The starting design is a 63-residue minibinder set against a bacterial mycothiol acetyltransferase.

Target sequence: MRRAAERWPFLFSDGVQDMKIRPAELRDVPEMSEFLTRLRDMGKRRSPSDADFVRSNYLEDPDRIRCSVAEDANGTVLGFQSLKMATRGNIYDVAPGWGIIGTHIRPEAARQGVGRALFAATLAAAKAAGLAHIDASIAADNPEGLAYYATMGFETYRTPDGLICKRYTV

Starting binder sequence: QRPLTEAEAIRRRRLIRAIEAQFRAQGKPAPENLERMTLRELQRLAREVGAIDYDDGPLGRRP

A model of the two together, with the target as the first chain:
Amino acid sequence: MRRAAERWPFLFSDGVQDMKIRPAELRDVPEMSEFLTRLRDMGKRRSPSDADFVRSNYLEDPDRIRCSVAEDANGTVLGFQSLKMATRGNIYDVAPGWGIIGTHIRPEAARQGVGRALFAATLAAAKAAGLAHIDASIAADNPEGLAYYATMGFETYRTPDGLICKRYTV
Amino acid sequence: QRPLTEAEAIRRRRLIRAIEAQFRAQGKPAPENLERMTLRELQRLAREVGAIDYDDGPLGRRP
């Protein structure tokens, strides 16, 4: 049974409670690539997952606003969340000036509050960048992703073929 | 319609290259008409072959 009180005594926690959110760095690329590849192997991702794609798409994209990682007390990356500026002609067909969000969680770290902690940092970055809205373009057959963004306060606003797109109003 | 900006042209070219790479990874020849496709046609094709990163939430994205 978990002791109720870091106040009475509030001196212990588990590793998830010690989770740190920070900007992604180039040294994170191998670990990001590793668990994205595991997600592809599980049938949960079709997109490229190699280190070159990870570096170019999440860290060195000229439209990047912020890419945050969540790491545990041992320094293991539990997940990451990307925020980009939507520019004219962007490949996601998002209104220019909106944000474009992507969320990726290590399979064994699912349902441990990682996505909520990441979103706090992403929302702060969206506010600092002056965004009015953030797009999440979610595969229509991804019920876990659809539920996550609904829980974060995103609302469906368009449904192009194979996608359900939700927006967060900042 | 105005011409594409330099940045828009770069993004379109990257999308075409991503589509070509995905066909190659699947052991298939890429369509030769990619340069004639509209951006929306390219985006639809990219989604169908898994050439761009779509948001998949905490448990990963599925096609």

All structures here are modeled, and every effect on binding is a prediction, not a measurement.

Two binder helices rest on a target loop, with binder Leu15 and Gln43 against target Ile91. The binder's tail then runs along the enzyme: its Asp53 forms a salt bridge with target Arg45, its Tyr54 lies against target Tyr92 and Leu163, and its Asp55 hydrogen-bonds to target Tyr149. Each step mutates the current lead, initially this design.

## Step 1: p.Leu15Lys + p.Glu48Arg

Should p.Leu15Lys + p.Glu48Arg be made, recognition of the target is predicted to deteriorate sharply. Binder Leu15 covers target Ile91, while binder Glu48 grazes target Arg46; the variant cannot be placed reliably. Positive charge may suit neither neighbor, but the pair leaves the cause unresolved. Both mutations are discarded.

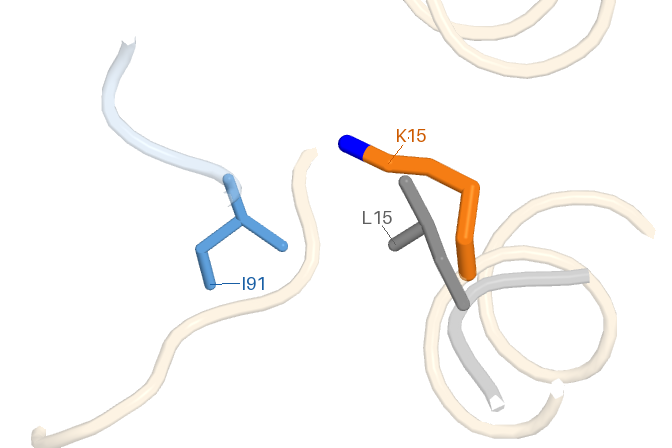
The p.Leu15Lys site, with the old side chain gray, the new one orange and target Ile91 blue. Here and below, any dashes link polar atoms that lie close in one sampled model; some don't hold up in repeat predictions, and the text doesn't count them.

## Step 2: p.Arg62Val

With p.Arg62Val in place, predicted binding is about the same as for the current lead. A marginal contact with target Asp141 disappears and the binder shifts, its Asp56 and Gly57 gaining hydrogen bonds to target Ser47 and Asn142, respectively. The arginine apparently contributes little here, and the lead stands.

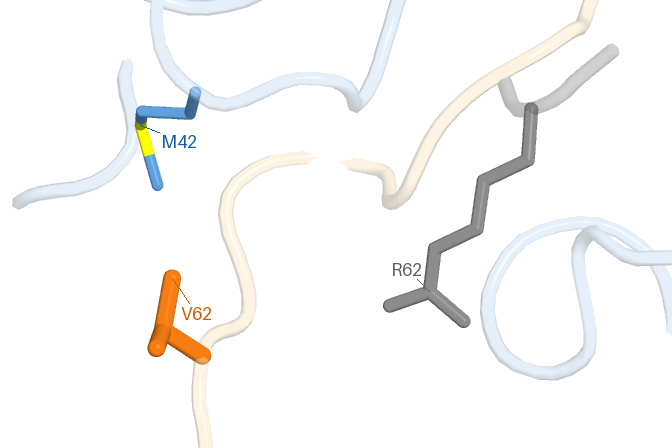
The p.Arg62Val site with target Met42, the old binder superimposed on the new pose.

## Step 3: p.Arg61Tyr

With p.Arg61Tyr, the computed affinity for the target falls. Binder Arg61 only brushes target Gly43, yet the variant has no dependable placement. So faint a contact does not explain the loss. Arginine stays.

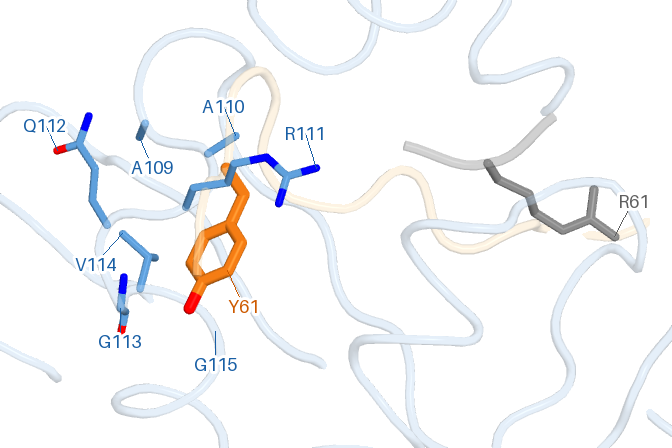
The p.Arg61Tyr variant superimposed on the earlier pose, with target Ala109 through Gly115.

## Step 4: p.Asp53His

One would expect the p.Asp53His variant to bind more tightly than the current lead. This tail position gives up its salt bridge to target Arg45 and hydrogen bonds to target Tyr58 and His104. Histidine still lies against target Phe53, and hydrogen-bonds to target Asn57 and Tyr92. A polar ring plausibly suits this partly aromatic site better than a carboxylate, which is costly to remove from water. Contacts along the binder's first helix also rearrange. The variant becomes the current lead.

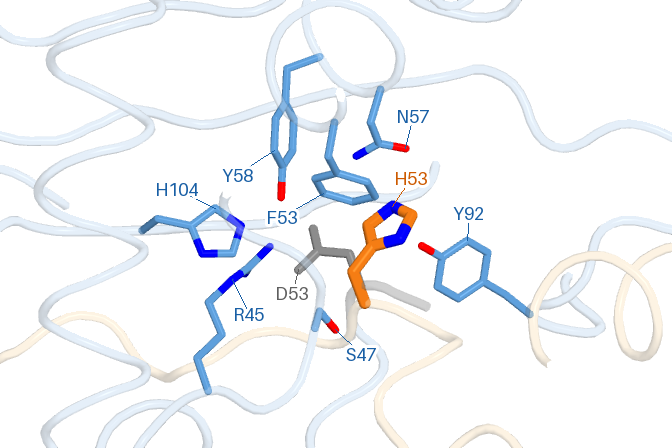
The p.Asp53His site among target Arg45, Phe53, Asn57, Tyr58, Tyr92 and His104.

## Step 5: p.Pro58Arg

Should p.Pro58Arg be made, recognition is predicted to continue essentially unaltered. Proline rests on target Ile105 and Tyr148. Arginine instead meets target Lys44 and Asn142 and hydrogen-bonds to the backbone of target Asp141. Repulsion from the lysine and lost nonpolar contact may offset these gains. Proline is retained.

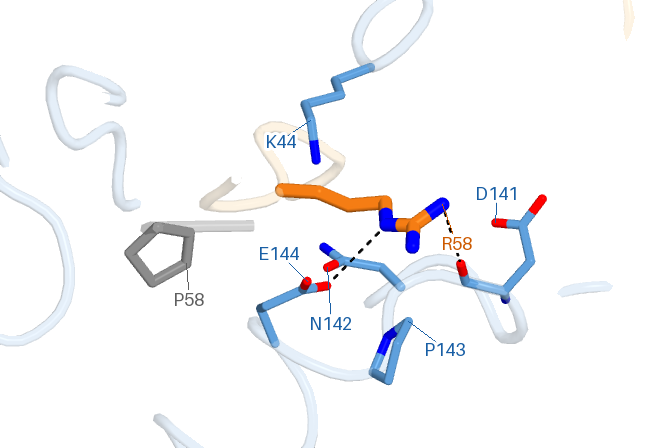
The p.Pro58Arg site with target Lys44, Asp141 and Asn142, the old binder superimposed on the new pose.

## Step 6: p.Glu48Asp

With p.Glu48Asp in place, modeled binding roughly matches that of the current lead. The backbone hydrogen bond from this second-helix position to target Arg46 fades to a glancing contact. The negative charge survives, which may be why shortening is tolerated. The lead keeps glutamate.

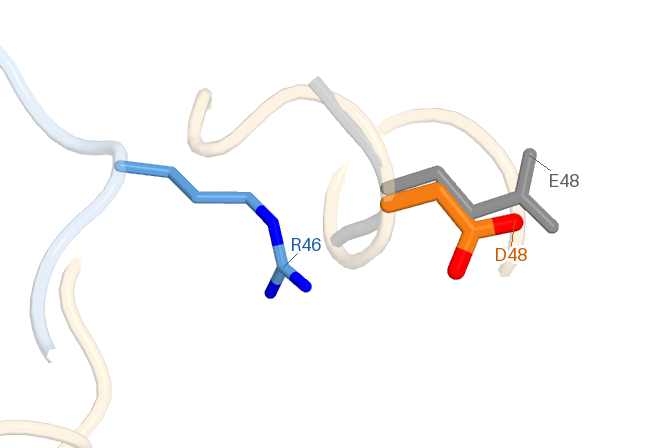
The p.Glu48Asp site beside target Arg46.

## Step 7: p.Ile52Tyr + p.Gly60Gln

With p.Ile52Tyr + p.Gly60Gln, predicted affinity falls steeply. Binder Ile52 nestles against target Ile91 and Tyr92, whereas binder Gly60 hardly reaches target Glu144. No convincing arrangement emerges for the variant. Tyrosine may be too bulky, or the tail may need glycine's flexibility; neither mutation is kept.

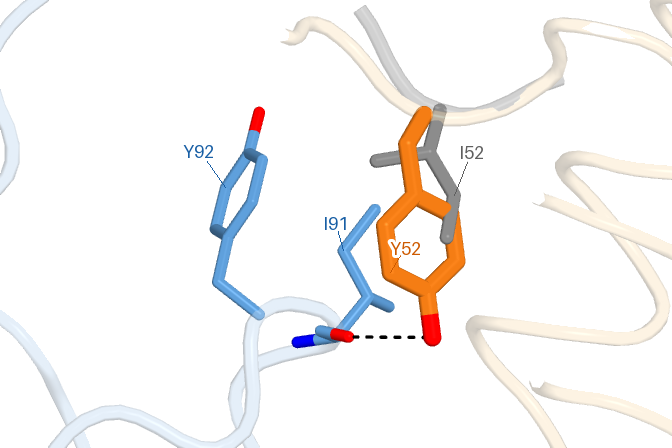
The p.Ile52Tyr site with target Ile91 and Tyr92.

## Step 8: p.Leu15Arg

One would expect the p.Leu15Arg variant to bind far more weakly than the current lead. A charged residue replaces the nonpolar partner of target Ile91, and the binder's placement becomes uncertain. This single mutation suggests that lysine at the same position could have sufficed for the loss in step 1. Leucine stays.

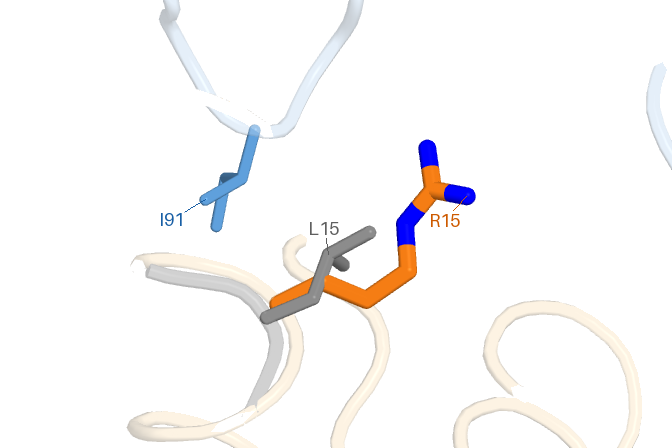
The p.Leu15Arg variant superimposed on the earlier pose, with target Ile91.

## Step 9: p.Arg47Leu + p.Asp56Ser

Should p.Arg47Leu + p.Asp56Ser be made, recognition is predicted to improve. Binder Leu47 lies against target Gly162 and Leu163, and binder Gln43 takes over arginine's hydrogen bond to the backbone of target Asp161. Binder Ser56 gives up aspartate's salt bridge with target Arg45 but bonds to target His104 through both backbone and side chain. Leucine plausibly suits its nonpolar neighbors and serine a confined polar site, though their contributions cannot be separated. Both are carried forward.

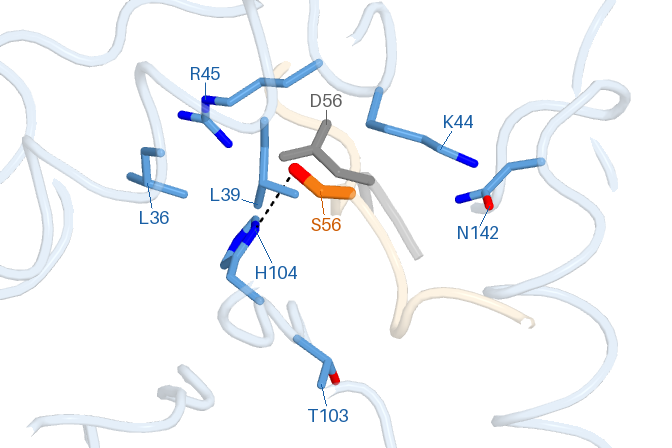
The p.Asp56Ser site with target Arg45, Thr103, His104 and Asn142.

## Step 10: p.Asp55Gln

With p.Asp55Gln in place, predicted binding is stronger than for the current lead. Glutamine preserves the hydrogen bonds to target Tyr149 and the Thr103 backbone, adds others to the backbone of target Ile101 and Ser137, and touches target Ile138. Its longer, neutral side chain can donate as well as accept hydrogen bonds, which probably suits these strands. The mutation joins the lead.

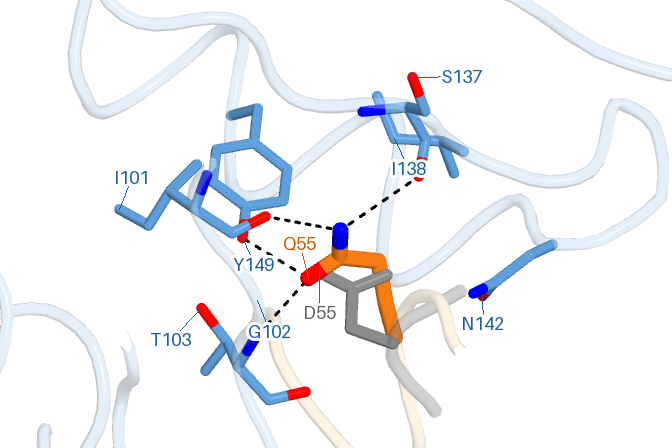
The p.Asp55Gln site among target Ile101, Thr103, Ser137, Ile138 and Tyr149.

## Step 11: p.Ser56Phe

With p.Ser56Phe, computed affinity falls. Serine hydrogen-bonds to target Arg45 and His104, and its backbone pairs with that of target Thr103 and Ile105. Phenylalanine trades these bonds for contact with target Lys44, Arg45, Arg46 and Ala139. The large ring probably displaces the tail from the strand, so serine remains.

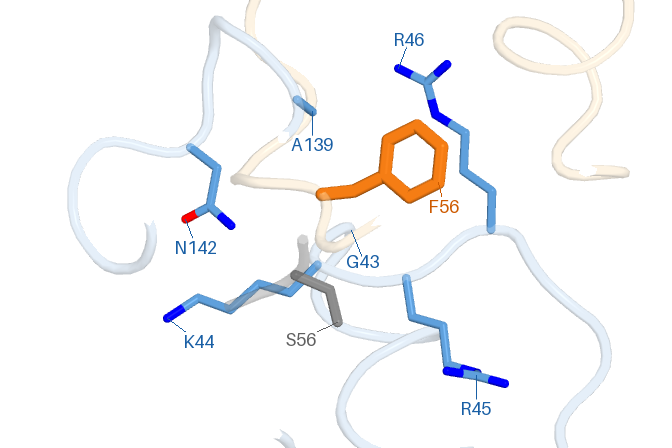
The p.Ser56Phe site with target Lys44, Arg45, Arg46 and Ala139, the old binder superimposed on the new pose.

## Step 12: p.Gly50Tyr

One would expect the p.Gly50Tyr variant to bind much more weakly than the current lead. Binder Gly50, just beyond the second helix, makes a backbone hydrogen bond to target Ser47; with tyrosine, no trustworthy complex is found. This turn may need glycine's small size or unusual backbone angles. The mutation is dropped.

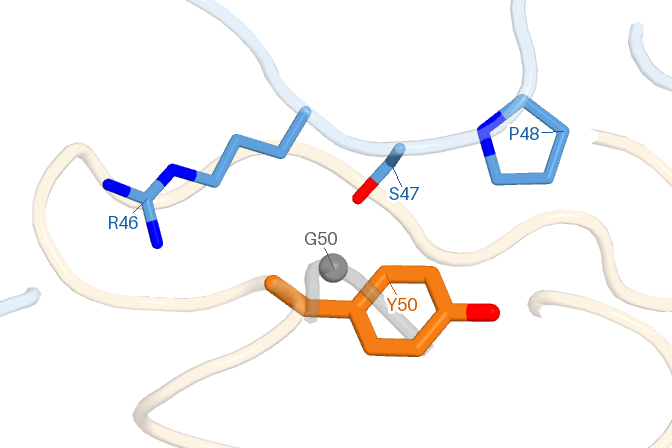
The p.Gly50Tyr variant superimposed on the earlier pose, with target Arg46, Ser47 and Pro48.

## Step 13: p.Gly57Ala + p.Pro63Ala

Should p.Gly57Ala + p.Pro63Ala be made, recognition is predicted to deteriorate. Neither position has much target contact before or after, but backbone hydrogen bonds vanish between binder Ser56 and target Ile105, and between binder Glu48 and target Arg46. Either mutation may act indirectly by reshaping the tail. The lead is unchanged.

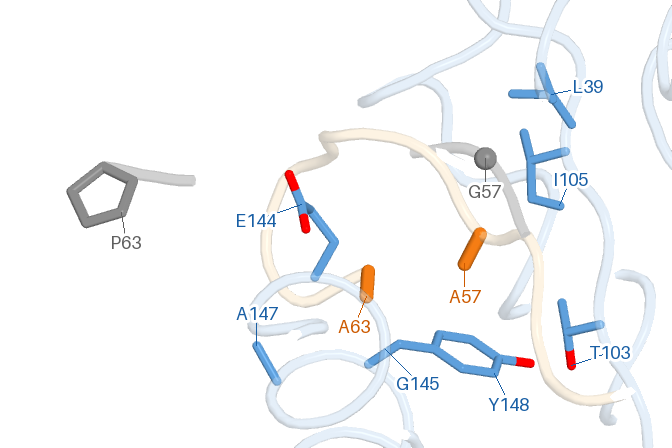
The p.Gly57Ala + p.Pro63Ala mutations with target Leu39, Ile105, Glu144 and Tyr148.

## Step 14: p.Glu48Tyr

With p.Glu48Tyr in place, modeled binding is weaker than for the current lead. The backbone hydrogen bond to target Arg46 persists, so contacts do not explain the result. Since aspartate is tolerated, negative charge near that arginine may help. Glutamate stays.

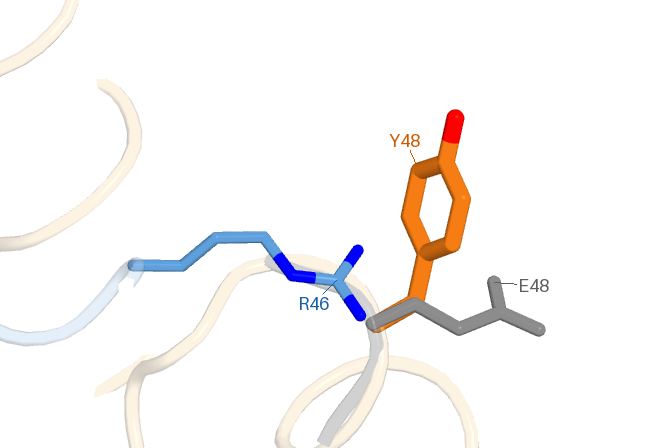
The p.Glu48Tyr site beside target Arg46.

## Step 15: p.Arg40Ala + p.Arg62Val

With p.Arg40Ala + p.Arg62Val, predicted affinity falls. Binder position 40 loses a faint contact with target Asp161, and binder position 62 exchanges a backbone hydrogen bond to target Arg111 for packing. The neutral result of step 2 casts suspicion on p.Arg40Ala, but the tail's contacts have since changed, so either could matter. Neither is adopted.

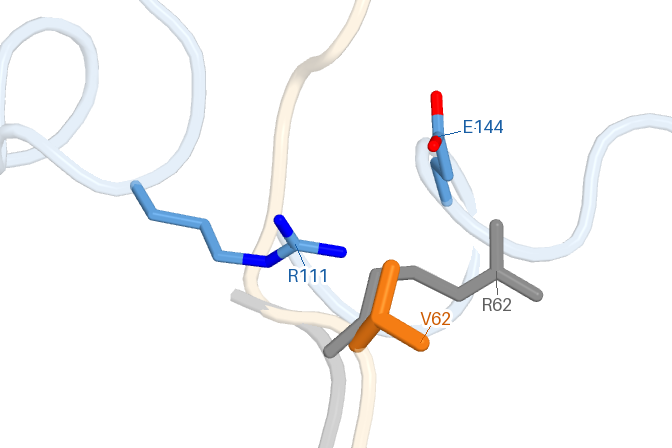
The p.Arg62Val site with target Arg111 and Glu144.

## Step 16: p.Ile52Val + p.Gly60Arg

One would expect the p.Ile52Val + p.Gly60Arg variant to bind more weakly than the current lead. The shorter valine reaches target Tyr92 but no longer Ile91, while binder Arg60 approaches the like charge of target Arg111. Lost packing and repulsion are both plausible causes, and the pair is set aside.

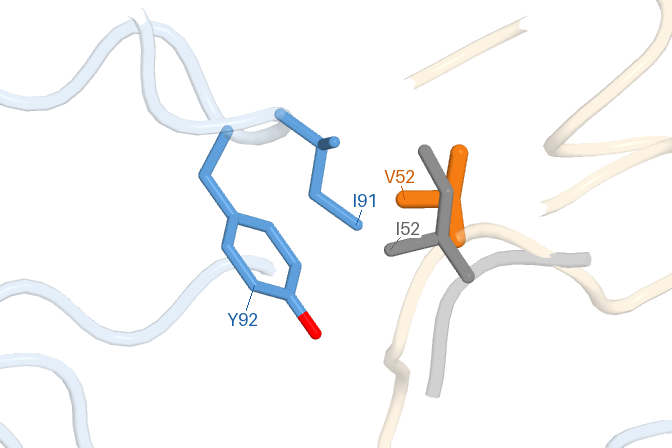
The p.Ile52Val site with target Ile91 and Tyr92.

## The resulting design

The best design carries p.Arg47Leu + p.Asp53His + p.Asp55Gln + p.Asp56Ser and is predicted to bind far better than the starting one, with a confidently modeled interface.

Final binder sequence: QRPLTEAEAIRRRRLIRAIEAQFRAQGKPAPENLERMTLRELQRLALEVGAIHYQSGPLGRRP

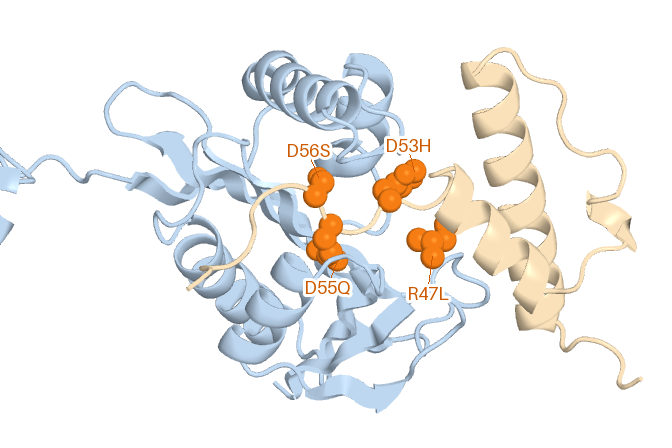
The final complex, with the target pale blue, the binder pale orange and side chains that differ from the start as orange spheres.

The predictions favor a binder whose tail carries much of the interface through neutral, hydrogen-bonding side chains. Binder His53 offers a polar ring to target Phe53, binder Tyr54 an aromatic partner to target Tyr92, and binder Gln55 a long amide to the target's strand backbones. Binder Ser56 supplies a small polar group beside target His104, and binder Pro58 and Leu59 add nonpolar contact around target Ile105.

Elsewhere, the favored binder has aliphatic side chains: Leu47 against target Leu163, Ile52 against target Ile91 and Tyr92, and Leu15 in its first helix. It keeps glycine at position 50 and an acidic residue at 48. Support for Leu47 and Ile52 comes from paired mutations and is less certain.

The predictions argue against positive charge at binder position 15, aromatic replacements at 48, 50, 56 and 61, and a return to aspartate at 53 or 55. They also suggest caution with the tail's Gly57 and Gly60, since every pair that replaces one is predicted to weaken binding.